Researcher: A histidine sits midway along a strand of the target, a DUF6843 domain-containing protein from an unclassified Bacillus. A 70-residue minibinder is modelled against that strand.

The target sequence is MKKMTIWGLIIISILVSWYWLEKNKPYDEVFMIPKGYKGCVNVVYEIQGVPPLEVKDHSIQYKVDHDGILLTSSPPDFGWEGKESSGLHDIEYFYIDEEGAKTKEIPEDKIGPTVLGEHSENGKILSKRLTFSVNNKGASCDQNFEELEKKVNEKLRVD

The starting binder is QPEFKYPLKPGSILKLLIEGIFIEVIYDEDLEPPLQVKVSAEDPNDEYEVYRDRFEVTVEATDFTVVVRA

A model of the two together, with the target as the first chain:
């Protein structure tokens, strides 16, 4: 095989490899929190009738509502019990203004640990959610599933 | 330190993932005790004791409520 043909094959292989790596790259996550919000954020996944999470520049966009609740039809990324994990990725938290524009990154010490949770009763999944606190003073994320379900149903009827 | 409260009813299973630690809570009136908590590493190939030593996660289960502090 001539040198020019070998170079062509090498270049194609590099391009295919870059395409596969980019396609399989874990998604980053960006949480957009209303300016001045303090307390628990709850993302509730797999809700019928609401938009999926927007993806922008290989980054999942979480635009949290003024009540600290975001409903989405998108599935969660649960990395337990299985082979399906987003892997190492960046997670960023921003305050947004009333127009939805990012204003300031929230320091990591103002974000409490993130809890991914699934609650089922008698074999029926009731909720899949992501919970964390913003600008924490040791506040409890004290929401029972009935109260959260009520808020979710209320949001769905209004929107 | 933030805490997360999960009021549970009999027949509930709660699965939580926090700081690389998997927590499974089973509320079954036929068990002794009826509220059982299992804690393990997120990666089944990792040793739980390694994750336990790296993170301070406490789980309290009382009065049909599970409280997680991390």
């Amino acid at each position: 095989m001539k040198k020019m043909t070998i170079w062509g094959l090498i270049i194609i292989s590099i391009l295919v490899s870059w395409y596969w790596l980019e396609k399989n790259k874990p998604y980053d996550e960006v949480f957009m929190i209303p300016k001045g919000y303090k307390g628990c954020v709850n993302v509730v996944y797999e809700i019928q009738g609401v938009p999926p999470l927007e993806v922008k520049d290989h980054s999942i966009q979480y635009k949290v509502d003024h009540d600290g609740i975001l409903l989405t039809s998108s599935p969660p990324d649960f990395g337990w019990e299985g082979k399906e994990s987003s892997g190492l990725h960046d997670i960023e938290y921003f305050y947004i203004d009333e127009e939805g524009a990012k204003t300031k990154e929230i320091p990591e010490d103002k974000i409490g640990p993130t809890v991914l949770g699934e609650h089922s009763e008698n074999g029926k999944i009731l909720s899949k959610r992501l919970t964390f606190s913003v600008n924490n003073k040791g506040a409890s994320c004290d929401q029972n599933f009935e109260e959260l379900e009520k808020k979710v149903n209320e949001k769905l009827r209004v929107d | 330190q933030p805490e997360f409260k999960y009021p549970l009813k009999p027949g509930s299973i709660l699965k939580l993932l926090i700081e690389g630690i998997f927590i499974e809570v089973i509320y079954d009136e036929d068990l002794e005790p009826p509220l059982q908590v299992k804690v393990s590493a997120e990666d089944p190939n990792d040793e739980y004791e390694v994750y336990r030593d790296r993170f301070e996660v406490t789980v309290e289960a009382t009065d049909f409520t599970v409280v997680v502090r991390a």

How do they meet?

Modeller: All the structures and binding effects here come from computer prediction, not laboratory testing. The binder's second strand pairs, backbone to backbone, with the target stretch from Leu116 to Asn122, which includes that histidine, His119. Its first strand runs beside the target's Cys141. Below, residues numbered up to 70 are the binder's, and higher ones are the target's.

Researcher: The first round puts glutamate in place of Ile13 and glutamate in place of Ser40. What happens?

Modeller: The ranking stays about the same, so the starting design stands. Position 13, in the second strand, hydrogen bonds to the target's Ser120 through its backbone, which glutamate does too. Position 40 has no steady target contact either way.

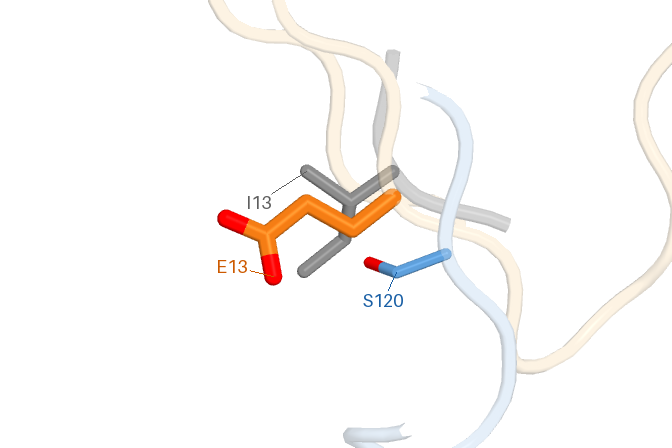
Glutamate in place of Ile13 beside Ser120, with the old side chain gray, the new one orange and target residues blue. The close-ups each come from a single predicted structure, whose polar contacts are dashed; the text follows the consensus of the predictions, so the two can differ.

Researcher: What about phenylalanine in place of Leu14, with proline in place of Lys15?

Modeller: That comes out far behind in the prediction and is dropped. Leu14 lies against the target's His119, while Lys15 touches Trp80, forms a salt bridge with Glu81 and pairs with the backbone of Glu118. The variant has no reliable placement. Proline lacks a backbone NH and could disrupt strand pairing, though phenylalanine may share the blame.

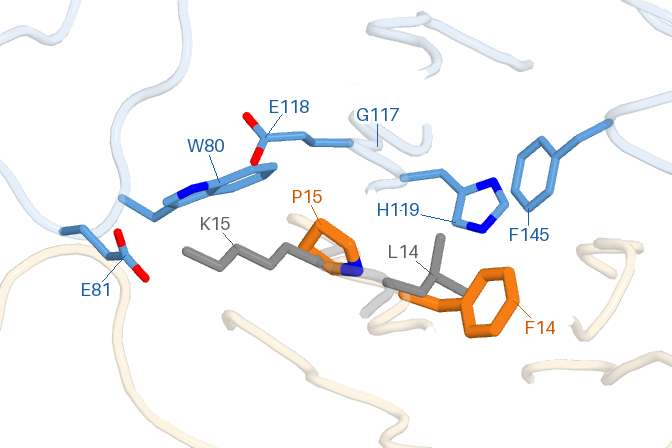
Proline in place of Lys15 and phenylalanine in place of Leu14, laid onto the earlier pose near Trp80, Glu118 and His119.

Researcher: And phenylalanine in place of Tyr6, plus aspartate in place of Leu17?

Modeller: The pair is far less likely to bind, by the model. Phe6, in the first strand, gains contact with the target's His119 and Phe145. Asp17 keeps its backbone bond to Leu116 but loses leucine's packing against Trp80 and Leu116, perhaps because a short, charged side chain suits that greasy patch poorly. The binder shifts, and Lys9 loses its salt bridge to Glu146. Neither edit stays.

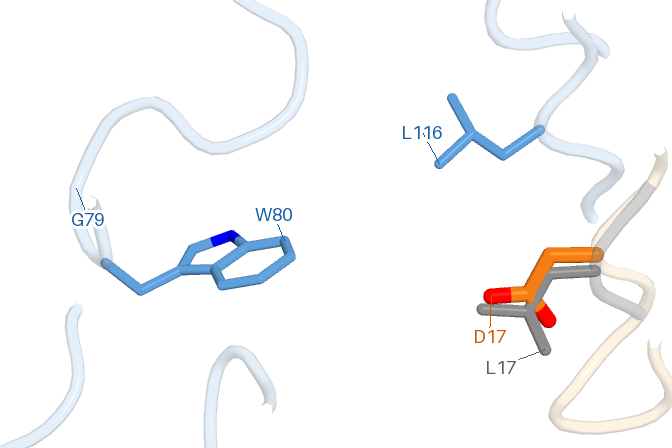
Aspartate in place of Leu17, with the target's Gly79, Trp80 and Leu116.

Researcher: How does glutamate in place of Ser40 fare with glycine in place of Phe55?

Modeller: This ranks higher and becomes the best design so far. Neither position, in the fourth strand and a loop respectively, touches the target steadily before or after, so contacts don't explain the gain. Glycine might ease a turn, but that is conjecture.

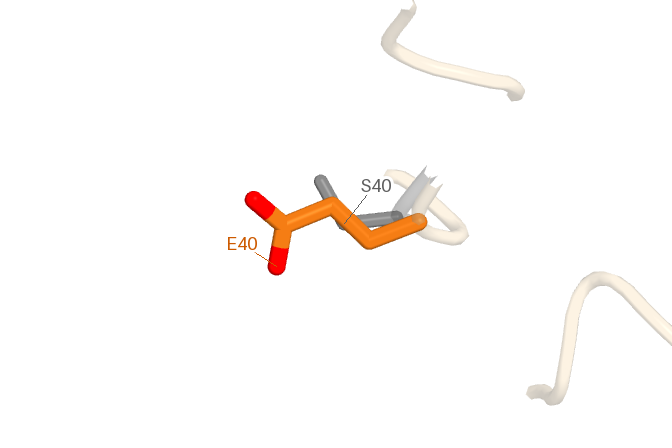
Glutamate in place of Ser40, with no target residue close enough to draw.

Researcher: On that design, what about glutamate in place of Ile13 and leucine in place of Glu42?

Modeller: The combination is predicted to bind more tightly, and both edits carry forward. Glu13 keeps the backbone bond to Ser120, while loop position 42 loses a faint touch on the target's Ser85. The first strand rearranges: Phe4 trades Cys141 for Ser140, and Lys5 bonds to Asp142 instead of Gln143. Ser12 loses its bond to His119. None of this clearly accounts for the improvement.

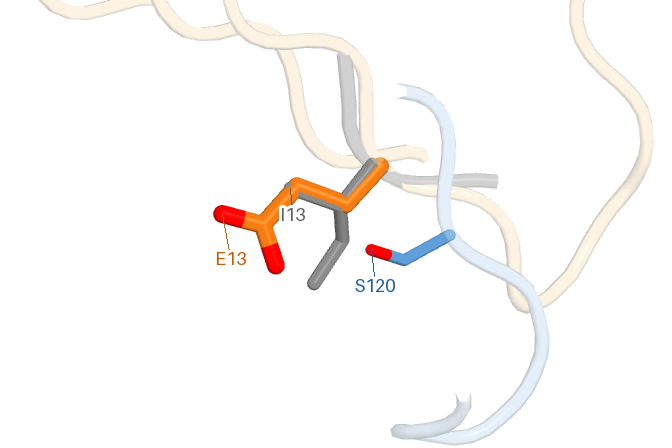
Glutamate in place of Ile13, with the target's Ser120.

Researcher: Next comes phenylalanine in place of Leu16, with arginine in place of Glu19.

Modeller: That ranks lower, so both are left out. Leu16, in the second strand, only grazes the target, whereas phenylalanine presses against Val115. Arg19, in the following loop, rests on Pro113 as glutamate does. Lys5 loses its bond to Asp142. Either the added bulk or the reversed charge could be responsible.

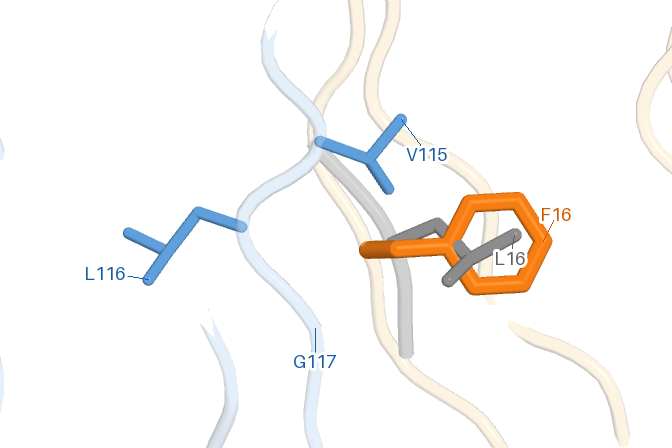
Phenylalanine in place of Leu16, with the target's Val115, Leu116 and Gly117.

Researcher: What follows from phenylalanine in place of Lys9 and aspartate in place of Glu19?

Modeller: Predicted binding is much weaker, and the pair is discarded. Phenylalanine, in the loop between the first two strands, cannot replace lysine's salt bridge to the target's Glu146 and finds no steady partner. The shorter Asp19 only brushes Pro113 and Thr114. The binder shifts, plausibly because its hold loosens at both ends of the second strand.

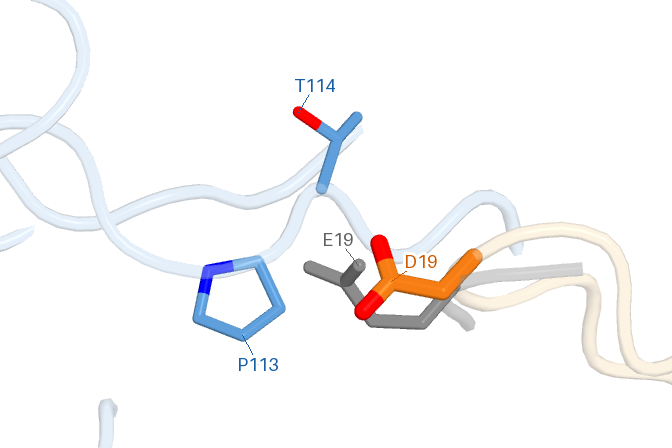
Aspartate in place of Glu19, with the target's Pro113 and Thr114.

Researcher: And glycine in place of Glu13, alongside arginine in place of Leu17?

Modeller: The prediction is about level, so nothing is adopted. Gly13 still bonds to the backbone of Ser120. Arg17 keeps its backbone bond to Leu116 and lies against both that residue and Trp80. Its long carbon stem can probably stand in for leucine, as aspartate's short one cannot.

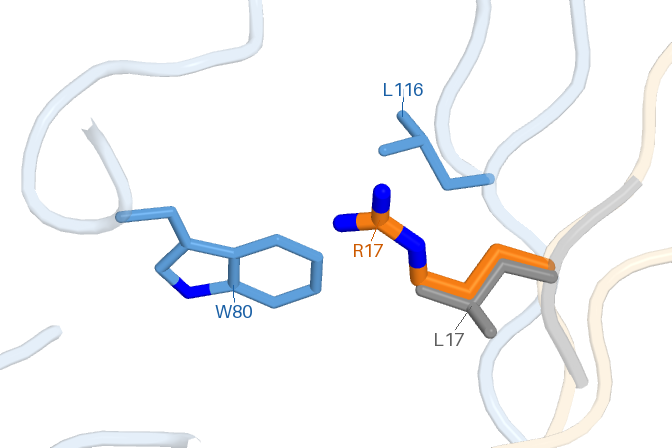
Arginine in place of Leu17, with the target's Trp80 and Leu116.

Researcher: What does tyrosine in place of Leu16 do alone?

Modeller: It comes out behind in the prediction, and leucine stays. The ring packs against the target's Val115 and Gly117, which leucine hardly reaches, and Tyr6 takes over from Lys5 in bonding to Asp142. With the phenylalanine result, this suggests that a large ring fits poorly here despite the added contact.

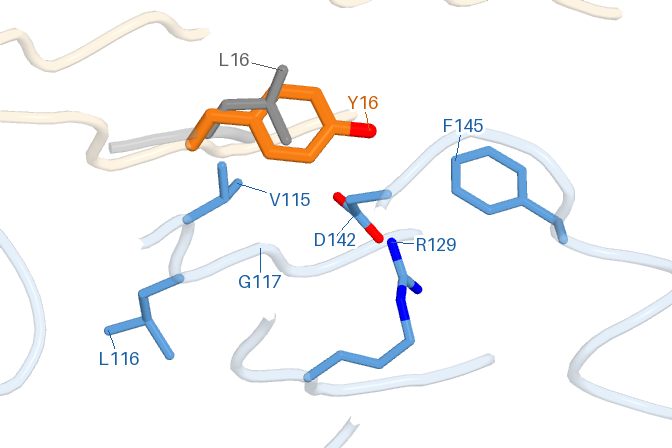
Tyrosine in place of Leu16, with target residues including Val115, Gly117 and Asp142.

Researcher: How about phenylalanine in place of Tyr6, with valine in place of Lys15?

Modeller: They rank about even with the best design so far, which stands. Phe6 settles against the target's Gln143 and Phe145. Val15 gives up lysine's packing on Trp80 and Glu118 but retains the backbone bond to Glu118. This also makes Asp17 the likelier cause of the earlier drop involving Phe6.

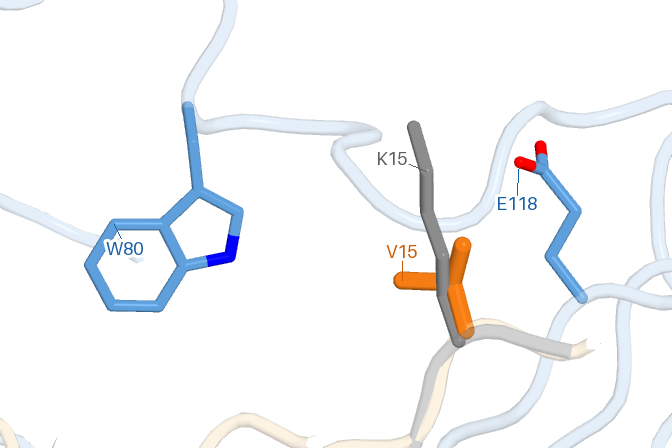
Valine in place of Lys15, with the target's Trp80 and Glu118.

Researcher: Take methionine in place of Phe4 and arginine in place of Lys15.

Modeller: The design is about as likely to bind, by the model, and neither edit is kept. In the first strand, Met4 holds the target's Pro113 but loses Val115 and Ser140. Arg15 keeps Trp80 and the backbone pairing, and adds a salt bridge to Glu118. Gain and loss may cancel, or both may matter little.

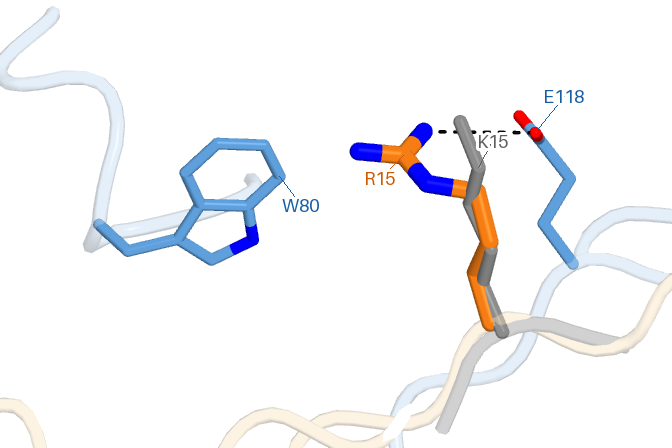
Arginine in place of Lys15, with the target's Trp80 and Glu118.

Researcher: What about tyrosine in place of Lys15, with aspartate in place of Glu19?

Modeller: That ranks far lower and is set aside. The binder takes a different pose, with Tyr15 leaving Trp80 for Val115, Gln143 and Phe145, and Asp19 leaving Pro113 to bond with the backbone of Asn122. Asp19 now features in two large drops, which makes it suspect, though it is never tried alone.

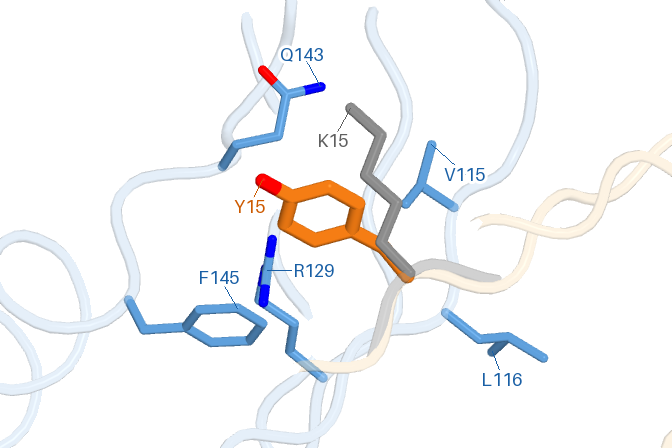
Tyrosine in place of Lys15, with the old binder laid onto the new pose near Val115, Gln143 and Phe145.

Researcher: And just asparagine in place of Lys15?

Modeller: Predicted binding hardly changes, so lysine remains. Asparagine loses the side-chain contacts with the target's Trp80 and Glu118 while preserving the backbone bond. That bond seems to matter more here than a positive charge.

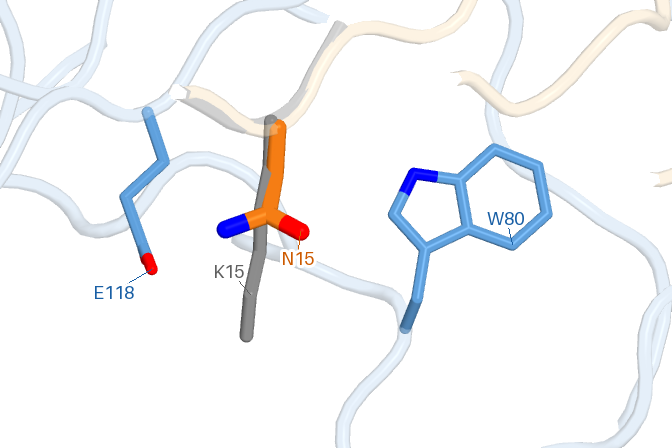
Asparagine in place of Lys15, with the target's Trp80 and Glu118.

Researcher: What comes of alanine in place of Pro7 and tryptophan in place of Phe22?

Modeller: It is roughly a tie in the prediction, and neither carries forward. Pro7, in the first strand, has no steady contact by now, and alanine merely skims the target's Phe145. In the third strand, Trp22 leans on Trp80 as phenylalanine does, so the larger ring finds no new partner.

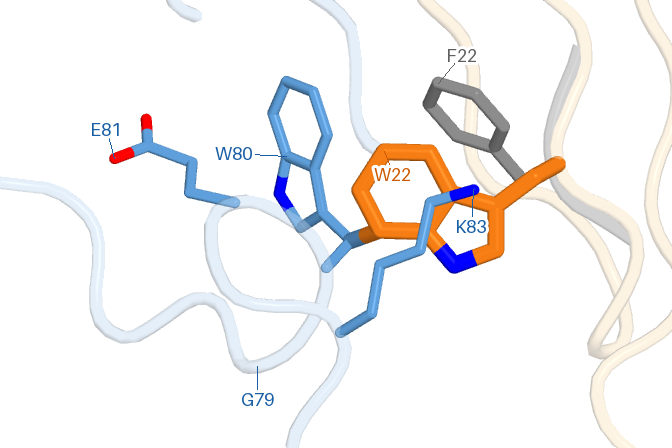
Tryptophan in place of Phe22, with the target's Gly79, Trp80, Glu81 and Lys83.

Researcher: Then isoleucine in place of Leu8, with alanine in place of Ile18?

Modeller: Their rank is much the same, leaving the design as it is. Loop position 8 loses a marginal contact with the target's His119. Ala18 still reaches Val115 from the second strand, and Phe4 moves onto Thr131 and Cys141. A small nonpolar side chain seems sufficient at position 18.

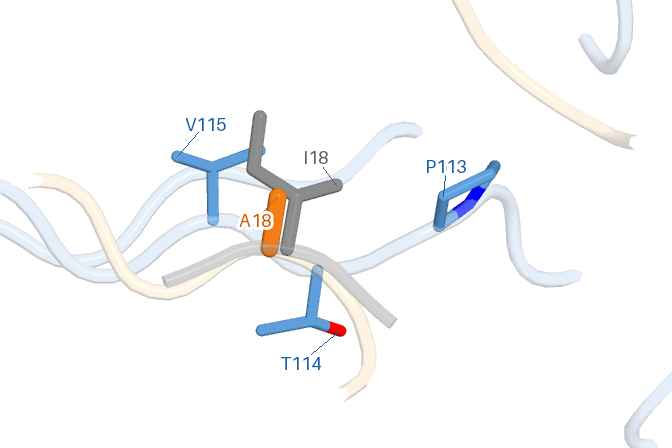
Alanine in place of Ile18, with the target's Pro113, Thr114 and Val115.

Researcher: What about leucine in place of Glu13?

Modeller: The model sees no real difference, and glutamate stays. The backbone bond to the target's Ser120 persists. Position 13 appears indifferent to charge, which hints that Leu42 matters more than Glu13 in their shared gain.

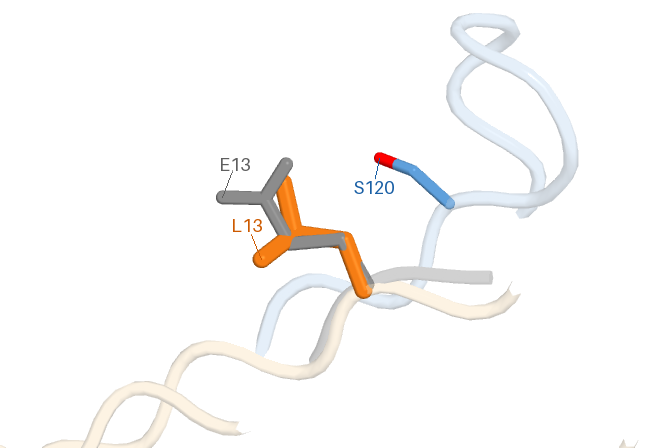
Leucine in place of Glu13, with the target's Ser120.

Researcher: And lysine in place of Tyr6, plus lysine in place of Leu14?

Modeller: They come out about level in the prediction and are not retained. Lys6 swaps a light touch on Val115 for contact with Asn144 and a salt bridge to Glu147, but sits near the target's like-charged Lys150. Lys14 keeps the packing on His119 and adds hydrogen bonds to it and to the Gln143 backbone. Phe4 loses Pro113 and Val115, possibly offsetting those gains.

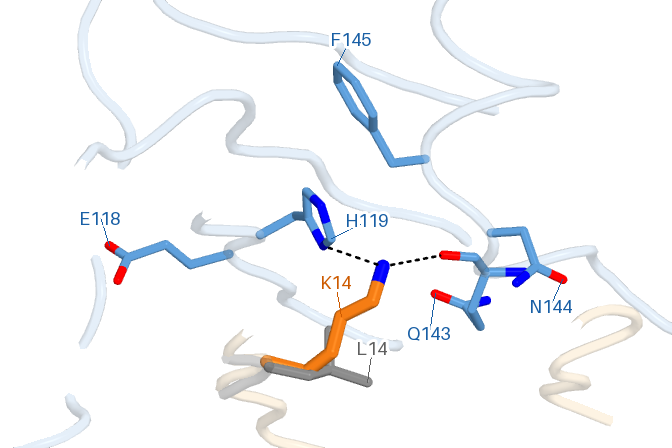
Lysine in place of Leu14, with target residues including His119, Gln143 and Phe145.

Researcher: What happens with proline in place of Glu29?

Modeller: It comes out ahead in the prediction, giving a new best design so far. Neither residue has a steady target contact from this loop. Elsewhere, Tyr6 now hydrogen bonds to Asp142, as Lys5 lets go, and packs against Asp142 and Phe145. Proline may stiffen the loop and steady the fold. Similar Tyr6 contacts appear in the lower-ranked Tyr16 variant, so they are no sure explanation.

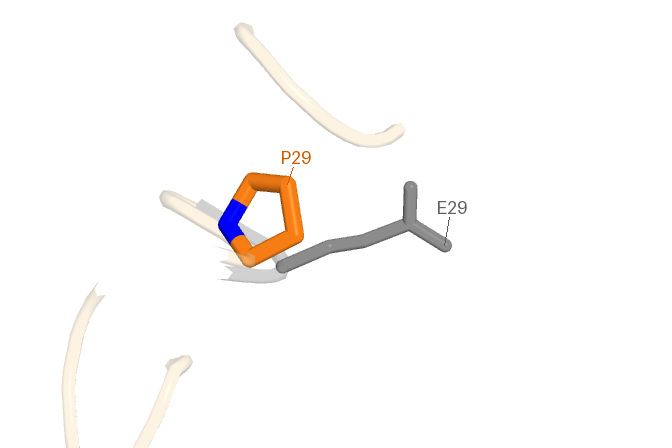
Proline in place of Glu29, with no target residue close enough to draw.

Researcher: And histidine in place of Ser12?

Modeller: The ranking barely moves, so serine stays. Ser12, in the second strand, is only just in reach of the target. Histidine hydrogen bonds to His119 and packs against it and Glu121, but Tyr6 loses a bond to Asp142, which may even things out.

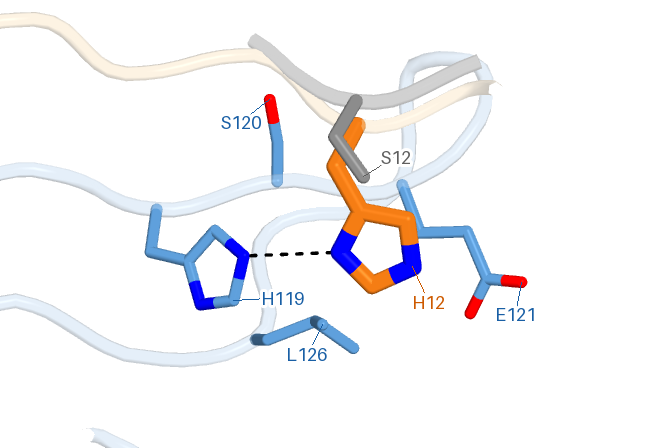
Histidine in place of Ser12, with the target's His119, Ser120, Glu121 and Leu126.

Researcher: Which design is best overall?

Modeller: The one that adds Pro29 to Glu13, Glu40, Leu42 and Gly55. It ranks far higher than the start, with a confidently predicted interface.

Its sequence is QPEFKYPLKPGSELKLLIEGIFIEVIYDPDLEPPLQVKVEALDPNDEYEVYRDRGEVTVEATDFTVVVRA

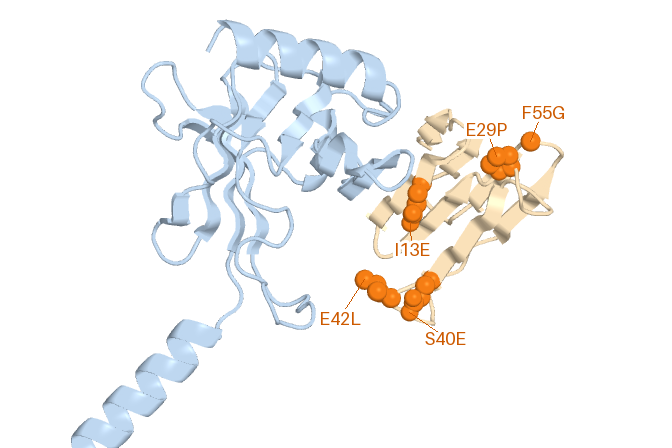
The final complex, with the target pale blue, the binder pale orange and side chains that differ from the start as orange spheres.

Researcher: So what does this target want from a binder?

Modeller: The predictions favor an unbroken strand, with binder positions 11, 13, 15 and 17 pairing with the backbones of the target's Asn122, Ser120, Glu118 and Leu116. Position 13 accepts varied side chains, and position 15 takes lysine, arginine, valine or asparagine. Position 17 suits leucine or arginine, with enough carbon to cover Leu116, while position 16 prefers leucine to an aromatic ring.

Around that strand, the favored design sets Pro2, Phe4 and Ile18 against the nonpolar patch of Pro113 and Val115, with Glu19 also reaching Pro113. Tyr6 meets Asp142 and Phe145, though it is replaceable, and the positive Lys9 pairs with Glu146.

The predictions argue against proline or tyrosine at 15, aspartate at 17 or 19, and losing Lys9, although each appears only alongside another edit. Extra interface contacts alone bring no predicted gain, whereas every improving round includes an edit to a binder loop with little or no target contact.